Client: Which surface of the target does this minibinder cover? The target is NapD from Planctomycetota, the chaperone that binds the NapA signal peptide.

Target sequence: MPISGLVITFDQTFDDVGETIAMLRSEPTIEIGARDEQQCAIVVDTPSKADDKKIYQWVQDLPGVASIQIAFVGFDDEAIADSSSTTDSAD

Starting binder: SLSRKMQRAIKRYKKIAKKDGMSIKDLEKLIKVMEKDVKETGNKLLKQVLSIAKRRYRRTKHNPRMRFYINLSILQ

Predicted starting complex, target first:
């Protein structure tokens, strides 16, 4: 169950940032954090990596989105140990 | 431009944010340090990152297996 933290940067010339924020707010997998005139922080919490990727692409395509920076990624340890891992401990 | 206070703050965060992943306790410590730095600097980007960290902590503090990776270069 991946949880991603993203910082969205809006195009400076884009007028409808409020409409794009409303679209983000309507998405149940997204929680909006702090924002200002140019940037908006969001948390994306989806049931799968595939869903996380779909949401990322959807956000990337929203009006006025110039870039997305990934600030955090969190994972339940069971799925990953990044190939080297210490997953061997208790359960 | 990046202030001297922020440069020192990022050094402190790097000590907490281990490259092999932060635990819940590491994240809690990071949040506390970031809160102080936001109050001192007013840095807007740090405030955004802090808001993300707090929401992640709230959602995951009950799962001791969670590992976190933070991209500190975003603050630079």
């Amino acid at each position: 169950m991946p949880i991603s933290g993203l910082v969205i940067t809006f195009d400076q010339t884009f007028d409808d940032v409020g409409e794009t924020i409303a679209m983000l707010r309507s998405e149940p997998t997204i929680e909006i954090g702090a924002r200002d005139e140019q940037q908006c922080a969001i948390v994306v919490d989806t049931p799968s990596k595939a869903d996380d990727k779909k949401i990322y692409q959807w956000v990337q395509d929203l009006p006025g989105v110039a870039s997305i920076q990934i600030a955090f990624v969190g994972f339940d340890d069971e799925a990953i140990a990044d190939s080297s891992s210490t997953t061997d401990s208790a359960d | 431009s990046l202030s001297r206070k922020m440069q020192r703050a990022i050094k402190r965060y790097k000590k907490i944010a281990k490259k092999d992943g932060m635990s819940i306790k590491d994240l809690e410590k990071l949040i506390k340090v970031m809160e102080k730095d936001v109050k001192e600097t007013g840095n807007k980007l740090l405030k955004q990152v802090l808001s993300i960290a707090k929401r992640r902590y709230r959602r995951t503090k009950h799962n001791p297996r969670m590992r976190f990776y933070i991209n500190l270069s975003i603050l630079q």

Consultant: It covers one face and an edge of a beta sheet. The binder's third helix lies across the face, over target G5, A41, V43 and F72, while its strand pairs with the edge along target A71 to F75. All structures and binding outcomes here are computed rather than measured.

Client: Is the double mutant L45V, I52V predicted to strengthen or weaken binding?

Consultant: To weaken it, relative to the parent, meaning the best design so far. In the binder's third helix, L45 touches target V7, and I52 sits against target G5, A41, V43 and F72. The mutant cannot be placed reliably. Shorter valines may leave gaps, but this pair doesn't separate their effects.

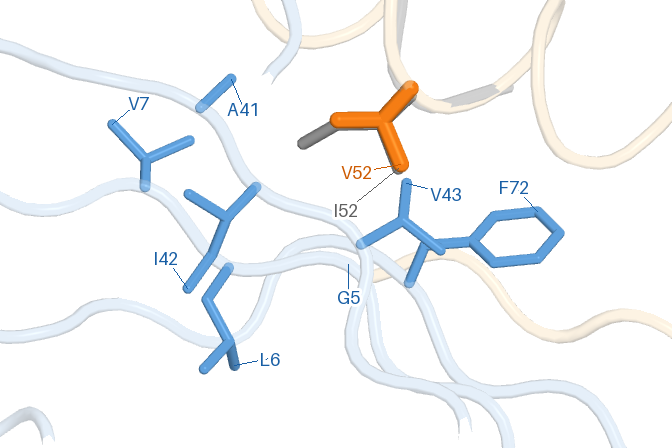
I52V near target G5, A41, V43 and F72, with the old side chain gray, the new one orange and target residues blue. These views use one predicted model apiece and draw its polar contacts as dashes; a bond that most other predictions lack is treated as absent in the text.

Client: Does M66Y hurt or help?

Consultant: Neither, by prediction, so the parent stays. On the binder's strand, tyrosine keeps methionine's contacts with target G74, F75 and D76, reaches target I3 and hydrogen-bonds to the backbone of target M1. Binder I52 loses target V43, possibly offsetting those gains.

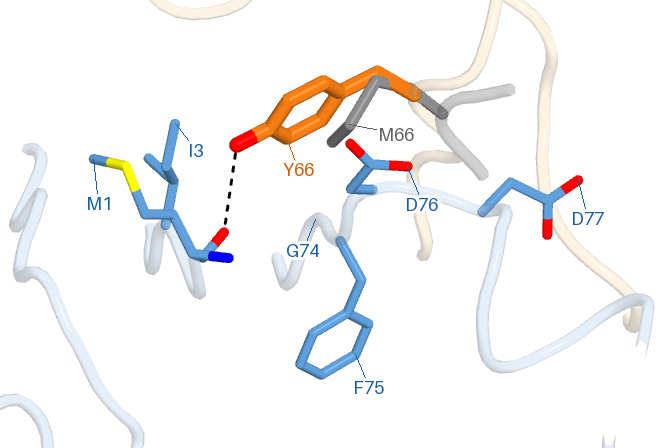
M66Y with target M1, I3, G74, F75 and D76.

Client: What happens when the binder carries I52L?

Consultant: Predicted binding deteriorates, and no dependable arrangement emerges. Leucine matches isoleucine in size but branches differently, so the space between target G5, A41, V43 and F72 seems to select for shape.

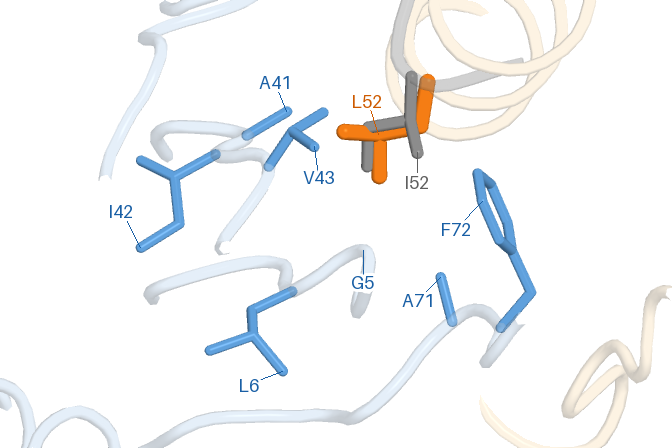
I52L among target G5, A41, V43 and F72.

Client: Would K47M be worth keeping?

Consultant: Not especially; computed binding barely changes. Either side chain at this third-helix position only grazes target A34, which may be why removing the charge matters little.

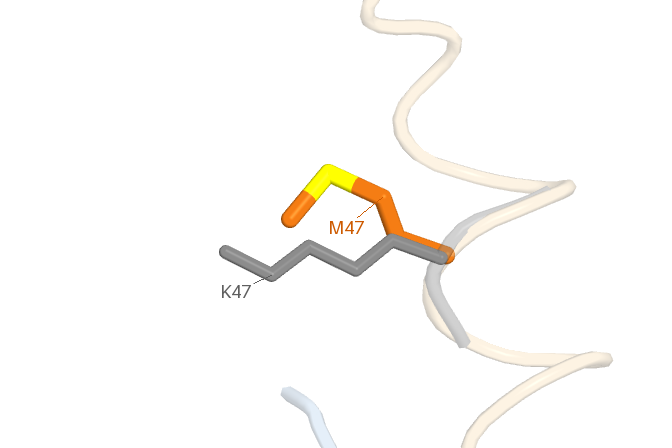
K47M, with no target residue near enough to draw.

Client: Is V49E harmful or helpful?

Consultant: Harmful, the prediction suggests. Binder V49, in the third helix, has no consistent target contact, and the mutant's placement is uncertain, so contacts don't explain it. A charge may be costly near hydrophobic target V7, A71 and F72.

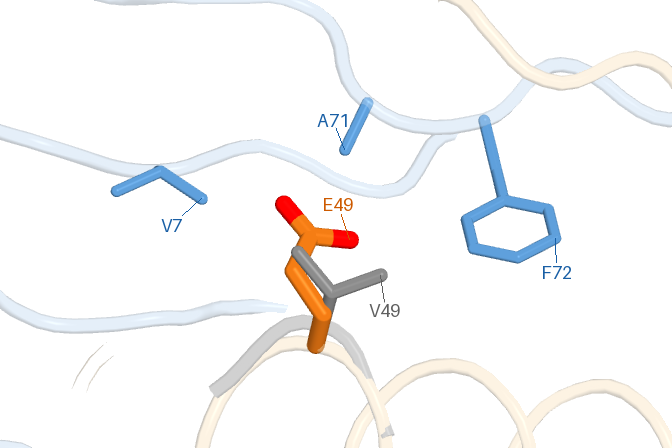
V49E overlaid on the parent's pose, with target V7, A71 and F72.

Client: Should Y69K strengthen or weaken binding?

Consultant: It is predicted to strengthen it, and this mutant becomes the parent. The strand position keeps its backbone hydrogen bond with target V73, while the lysine and binder R67 both gain contact with target F75. Their long hydrocarbon stems plausibly suit that ring.

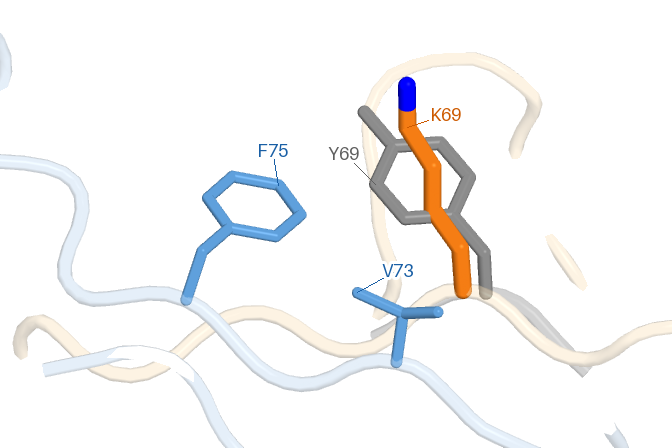
Y69K beside target V73 and F75.

Client: Tell me whether V49W hurts or helps.

Consultant: It hurts predicted binding badly. In this parent, valine just brushes target A71 and F72; with tryptophan, no convincing complex emerges. There is probably too little room beside the helix for so large a ring.

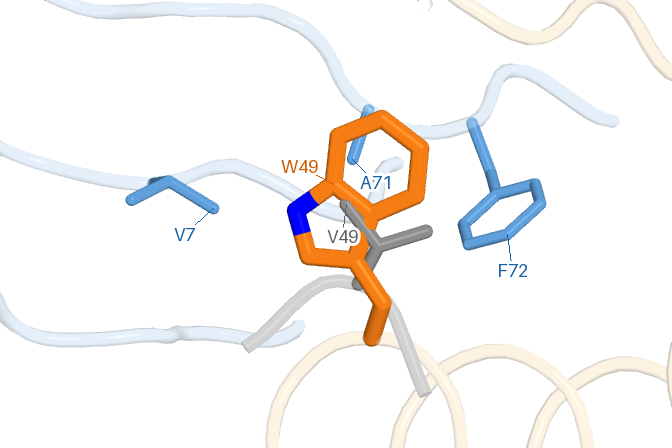
V49W near target V7, A71 and F72.

Client: What does R67M do to binding?

Consultant: Binding is expected to deteriorate. Binder R67 pairs its backbone with target F75 and rests against target F75 and D77, whereas the mutant has no clear placement. Methionine could make the same backbone bond, so the loss may reflect removing a positive charge near an acidic stretch.

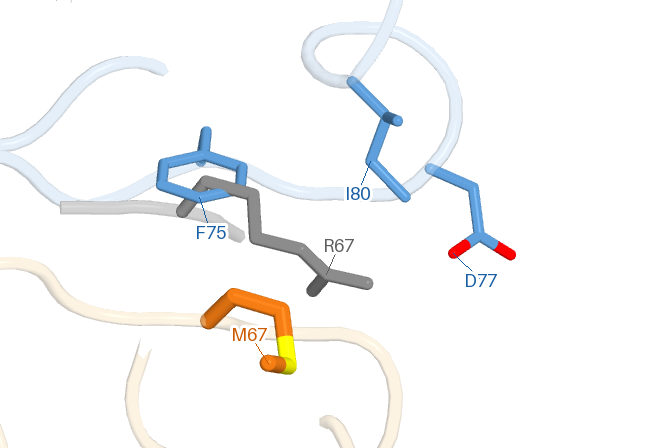
R67M with target F75, D77 and I80.

Client: Is N71I worth adopting?

Consultant: Not really; predicted binding hardly moves. This strand position keeps its backbone pairing with target A71 and exchanges a hydrogen bond to the backbone of target I70 for packing against that residue, apparently an even trade.

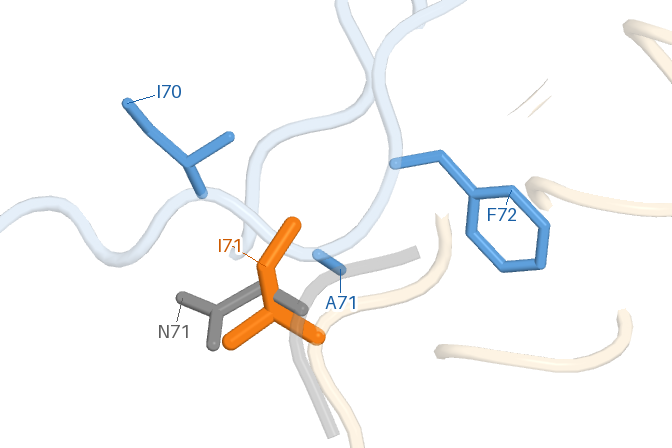
N71I alongside target I70, A71 and F72.

Client: Is the I74Y swap harmful or helpful?

Consultant: Very harmful, as modelled. Binder I74, in the loop after the strand, lies against target Q69 and A71. The tyrosine mutant has no trustworthy fit, perhaps because a rigid, bulky ring cannot settle there.

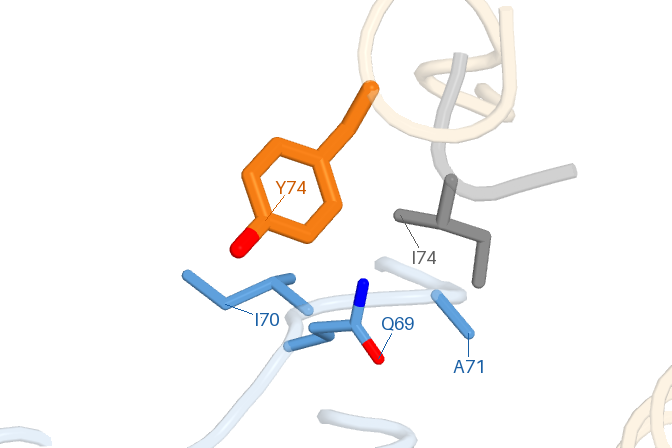
I74Y overlaid on the parent's pose, with target Q69, I70 and A71.

Client: Do I52V and N71D together strengthen or weaken binding?

Consultant: They are predicted to weaken it greatly, leaving the binder's position unresolved. In the parent, I52 contacts target G5, L6, A41 and F72, and N71 bonds to the backbone of target I70 and A71. Valine may underfill its site, and aspartate lacks asparagine's side-chain hydrogen-bond donor, but neither can be singled out.

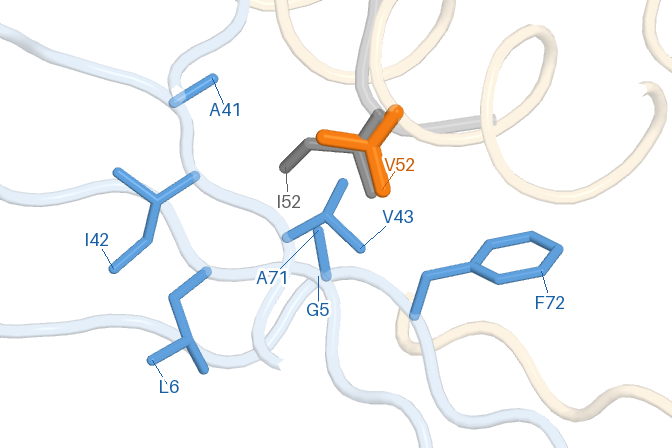
I52V amid target G5, L6, A41 and F72.

Client: Does A53L hurt or help?

Consultant: It helps predicted binding a great deal and joins the parent. Both residues touch target F72 from the third helix, but leucine probably covers the ring more fully. Nearby, binder I52 gains target I42, and binder R56 takes over from R59 in a salt bridge with target D45.

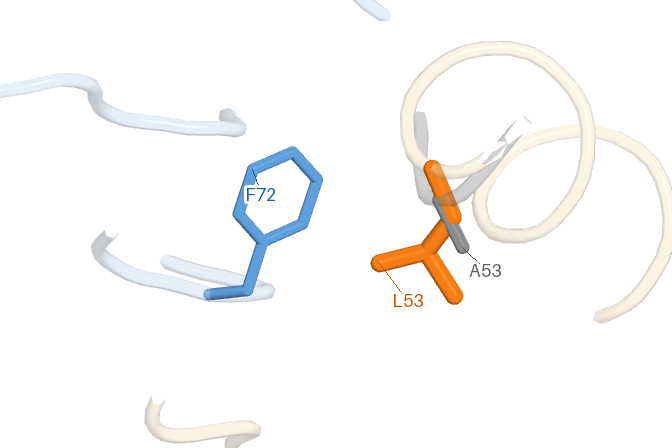
A53L next to target F72.

Client: What happens with Q48H plus I70M?

Consultant: Modelled binding improves, and both carry forward. In the third helix, Q48 touches only target A34; histidine adds target R35 and Q39 and a hydrogen bond to target D36. On the strand, methionine contacts target F72 as isoleucine does. The histidine's gains are more visible, but either swap could be responsible.

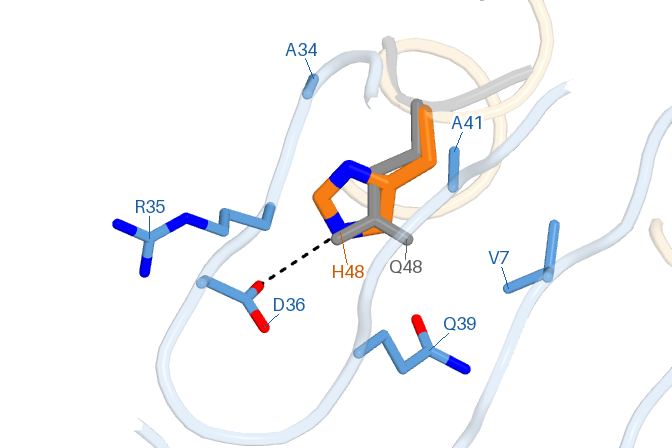
Q48H with target A34, R35, D36 and Q39.

Client: Would H48I with R55I be worth keeping?

Consultant: No, predicted binding declines. Binder I48 adds contacts with target V7 and A41 but loses the bond to target D36. Further along the helix, I55 gives up arginine's salt bridge with target E31 and its bond to the backbone of target I32. Extra hydrophobic contact seems a poor substitute for these polar links, though each swap's share is unknown.

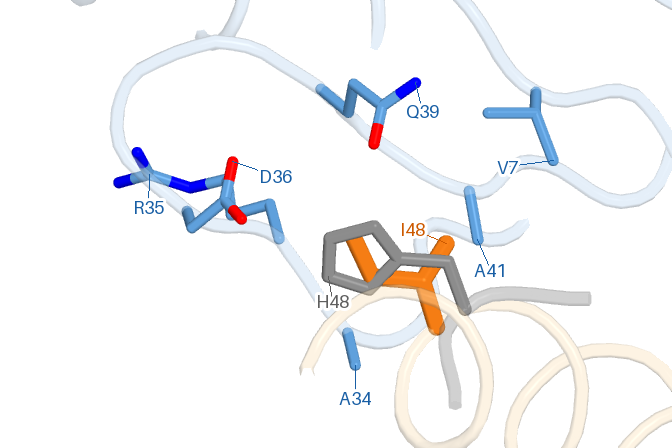
H48I with target V7, A34, D36 and A41.

Client: Is I74M harmful or helpful?

Consultant: Neither, going by the prediction. Methionine retains target Q69 and A71 and reaches target V7 without evident benefit. Its flexibility may let it fit this loop position where tyrosine struggles.

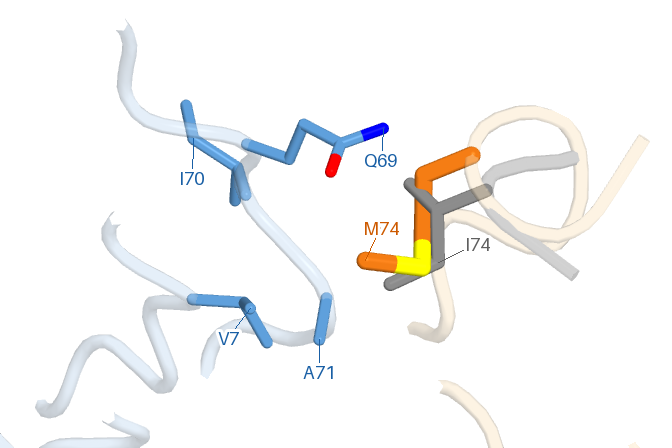
I74M near target V7, Q69 and A71.

Client: Does L45V alone strengthen or weaken binding?

Consultant: Neither; predicted binding stays about the same. Valine loses target V7 and only skims target Q39, while binder I74 picks up target V7. That points toward I52V as the trouble in the first mutant, although the parent differs.

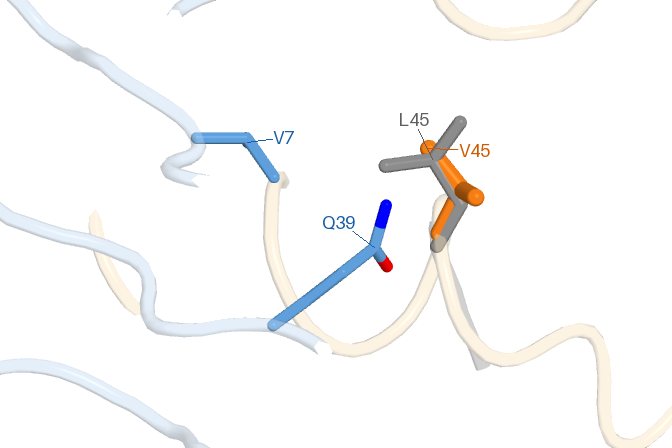
L45V with target V7 and Q39.

Client: Say whether N63I hurts or helps.

Consultant: It hurts severely in the prediction. Binder N63, in the loop before the strand, hydrogen-bonds to target D76, while isoleucine makes no lasting contact. Binder R65 and M66 also stop resting against that aspartate, so the asparagine may hold the whole turn in place.

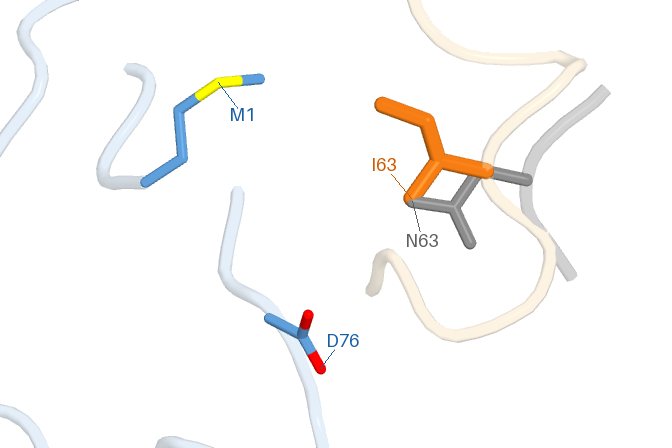
N63I with target M1 and D76.

Client: How does binding respond to R56L?

Consultant: It is expected to improve, making this the new parent. Leucine keeps this helix position's contacts with target I3, V43 and F72 but drops the salt bridge to target D45. Binder M22 and L30 also come against target F72. This hydrophobic patch seems to favor a nonpolar side chain, even at the price of a charge pair.

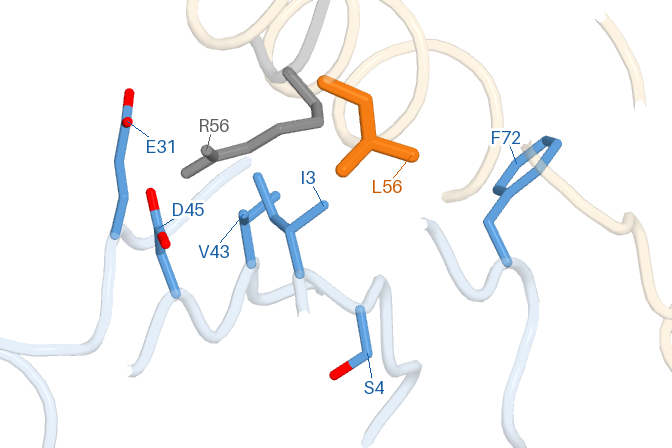
R56L among target I3, V43, D45 and F72.

Client: Would R55E with N71D be worth adopting?

Consultant: No, computed binding falls. Binder E55 puts a negative charge beside target E31, losing the salt bridge and the bond to target I32. Binder D71 keeps its backbone pairing with target A71 but loses the bond to target I70. Repulsion is a plausible cause, though neither swap is isolated.

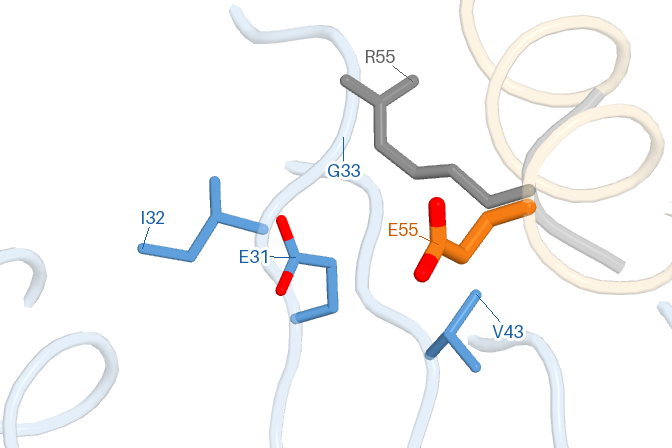
R55E near target E31, I32, G33 and V43.

Client: Which design is best overall?

Consultant: The one carrying Q48H, A53L, R56L, Y69K and I70M. It is predicted to bind far better than the starting design, with a confidently modelled interface.

Final binder: SLSRKMQRAIKRYKKIAKKDGMSIKDLEKLIKVMEKDVKETGNKLLKHVLSILKRLYRRTKHNPRMRFKMNLSILQ

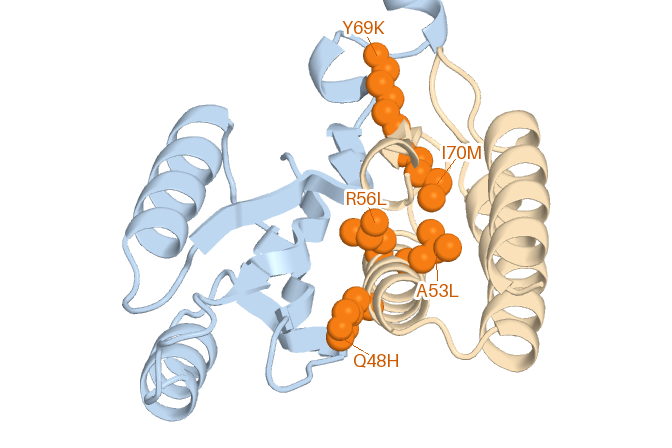
The whole final complex, with the target pale blue, the binder pale orange and side chains that differ from the start as orange spheres.

Client: So what does this target want from a binder?

Consultant: The predictions favor a closely fitted hydrophobic center around target F72, supplied by binder I52, L53, L56 and M70. Leucine at 53 brings the one large gain, and leucine beats arginine at 56. Position 52 appears to need isoleucine's shape, and 49 does better with valine than with glutamate or tryptophan.

Around that center, they favor polar partners for the target's acids: binder N63 for target D76, binder R67 near target D77 and, on evidence from paired swaps only, binder R55 for target E31 and binder H48 for target D36. Along the sheet's edge, binder R67, K69 and N71 supply backbone pairing, with lysine preferred to tyrosine at 69.

They argue against a bulky ring at binder 74, stripping out those polar partners, or probably setting an acid against target E31. Binder positions 45, 47, 66 and 71 each tolerate the single swap tried, and added contacts alone don't guarantee better predicted binding.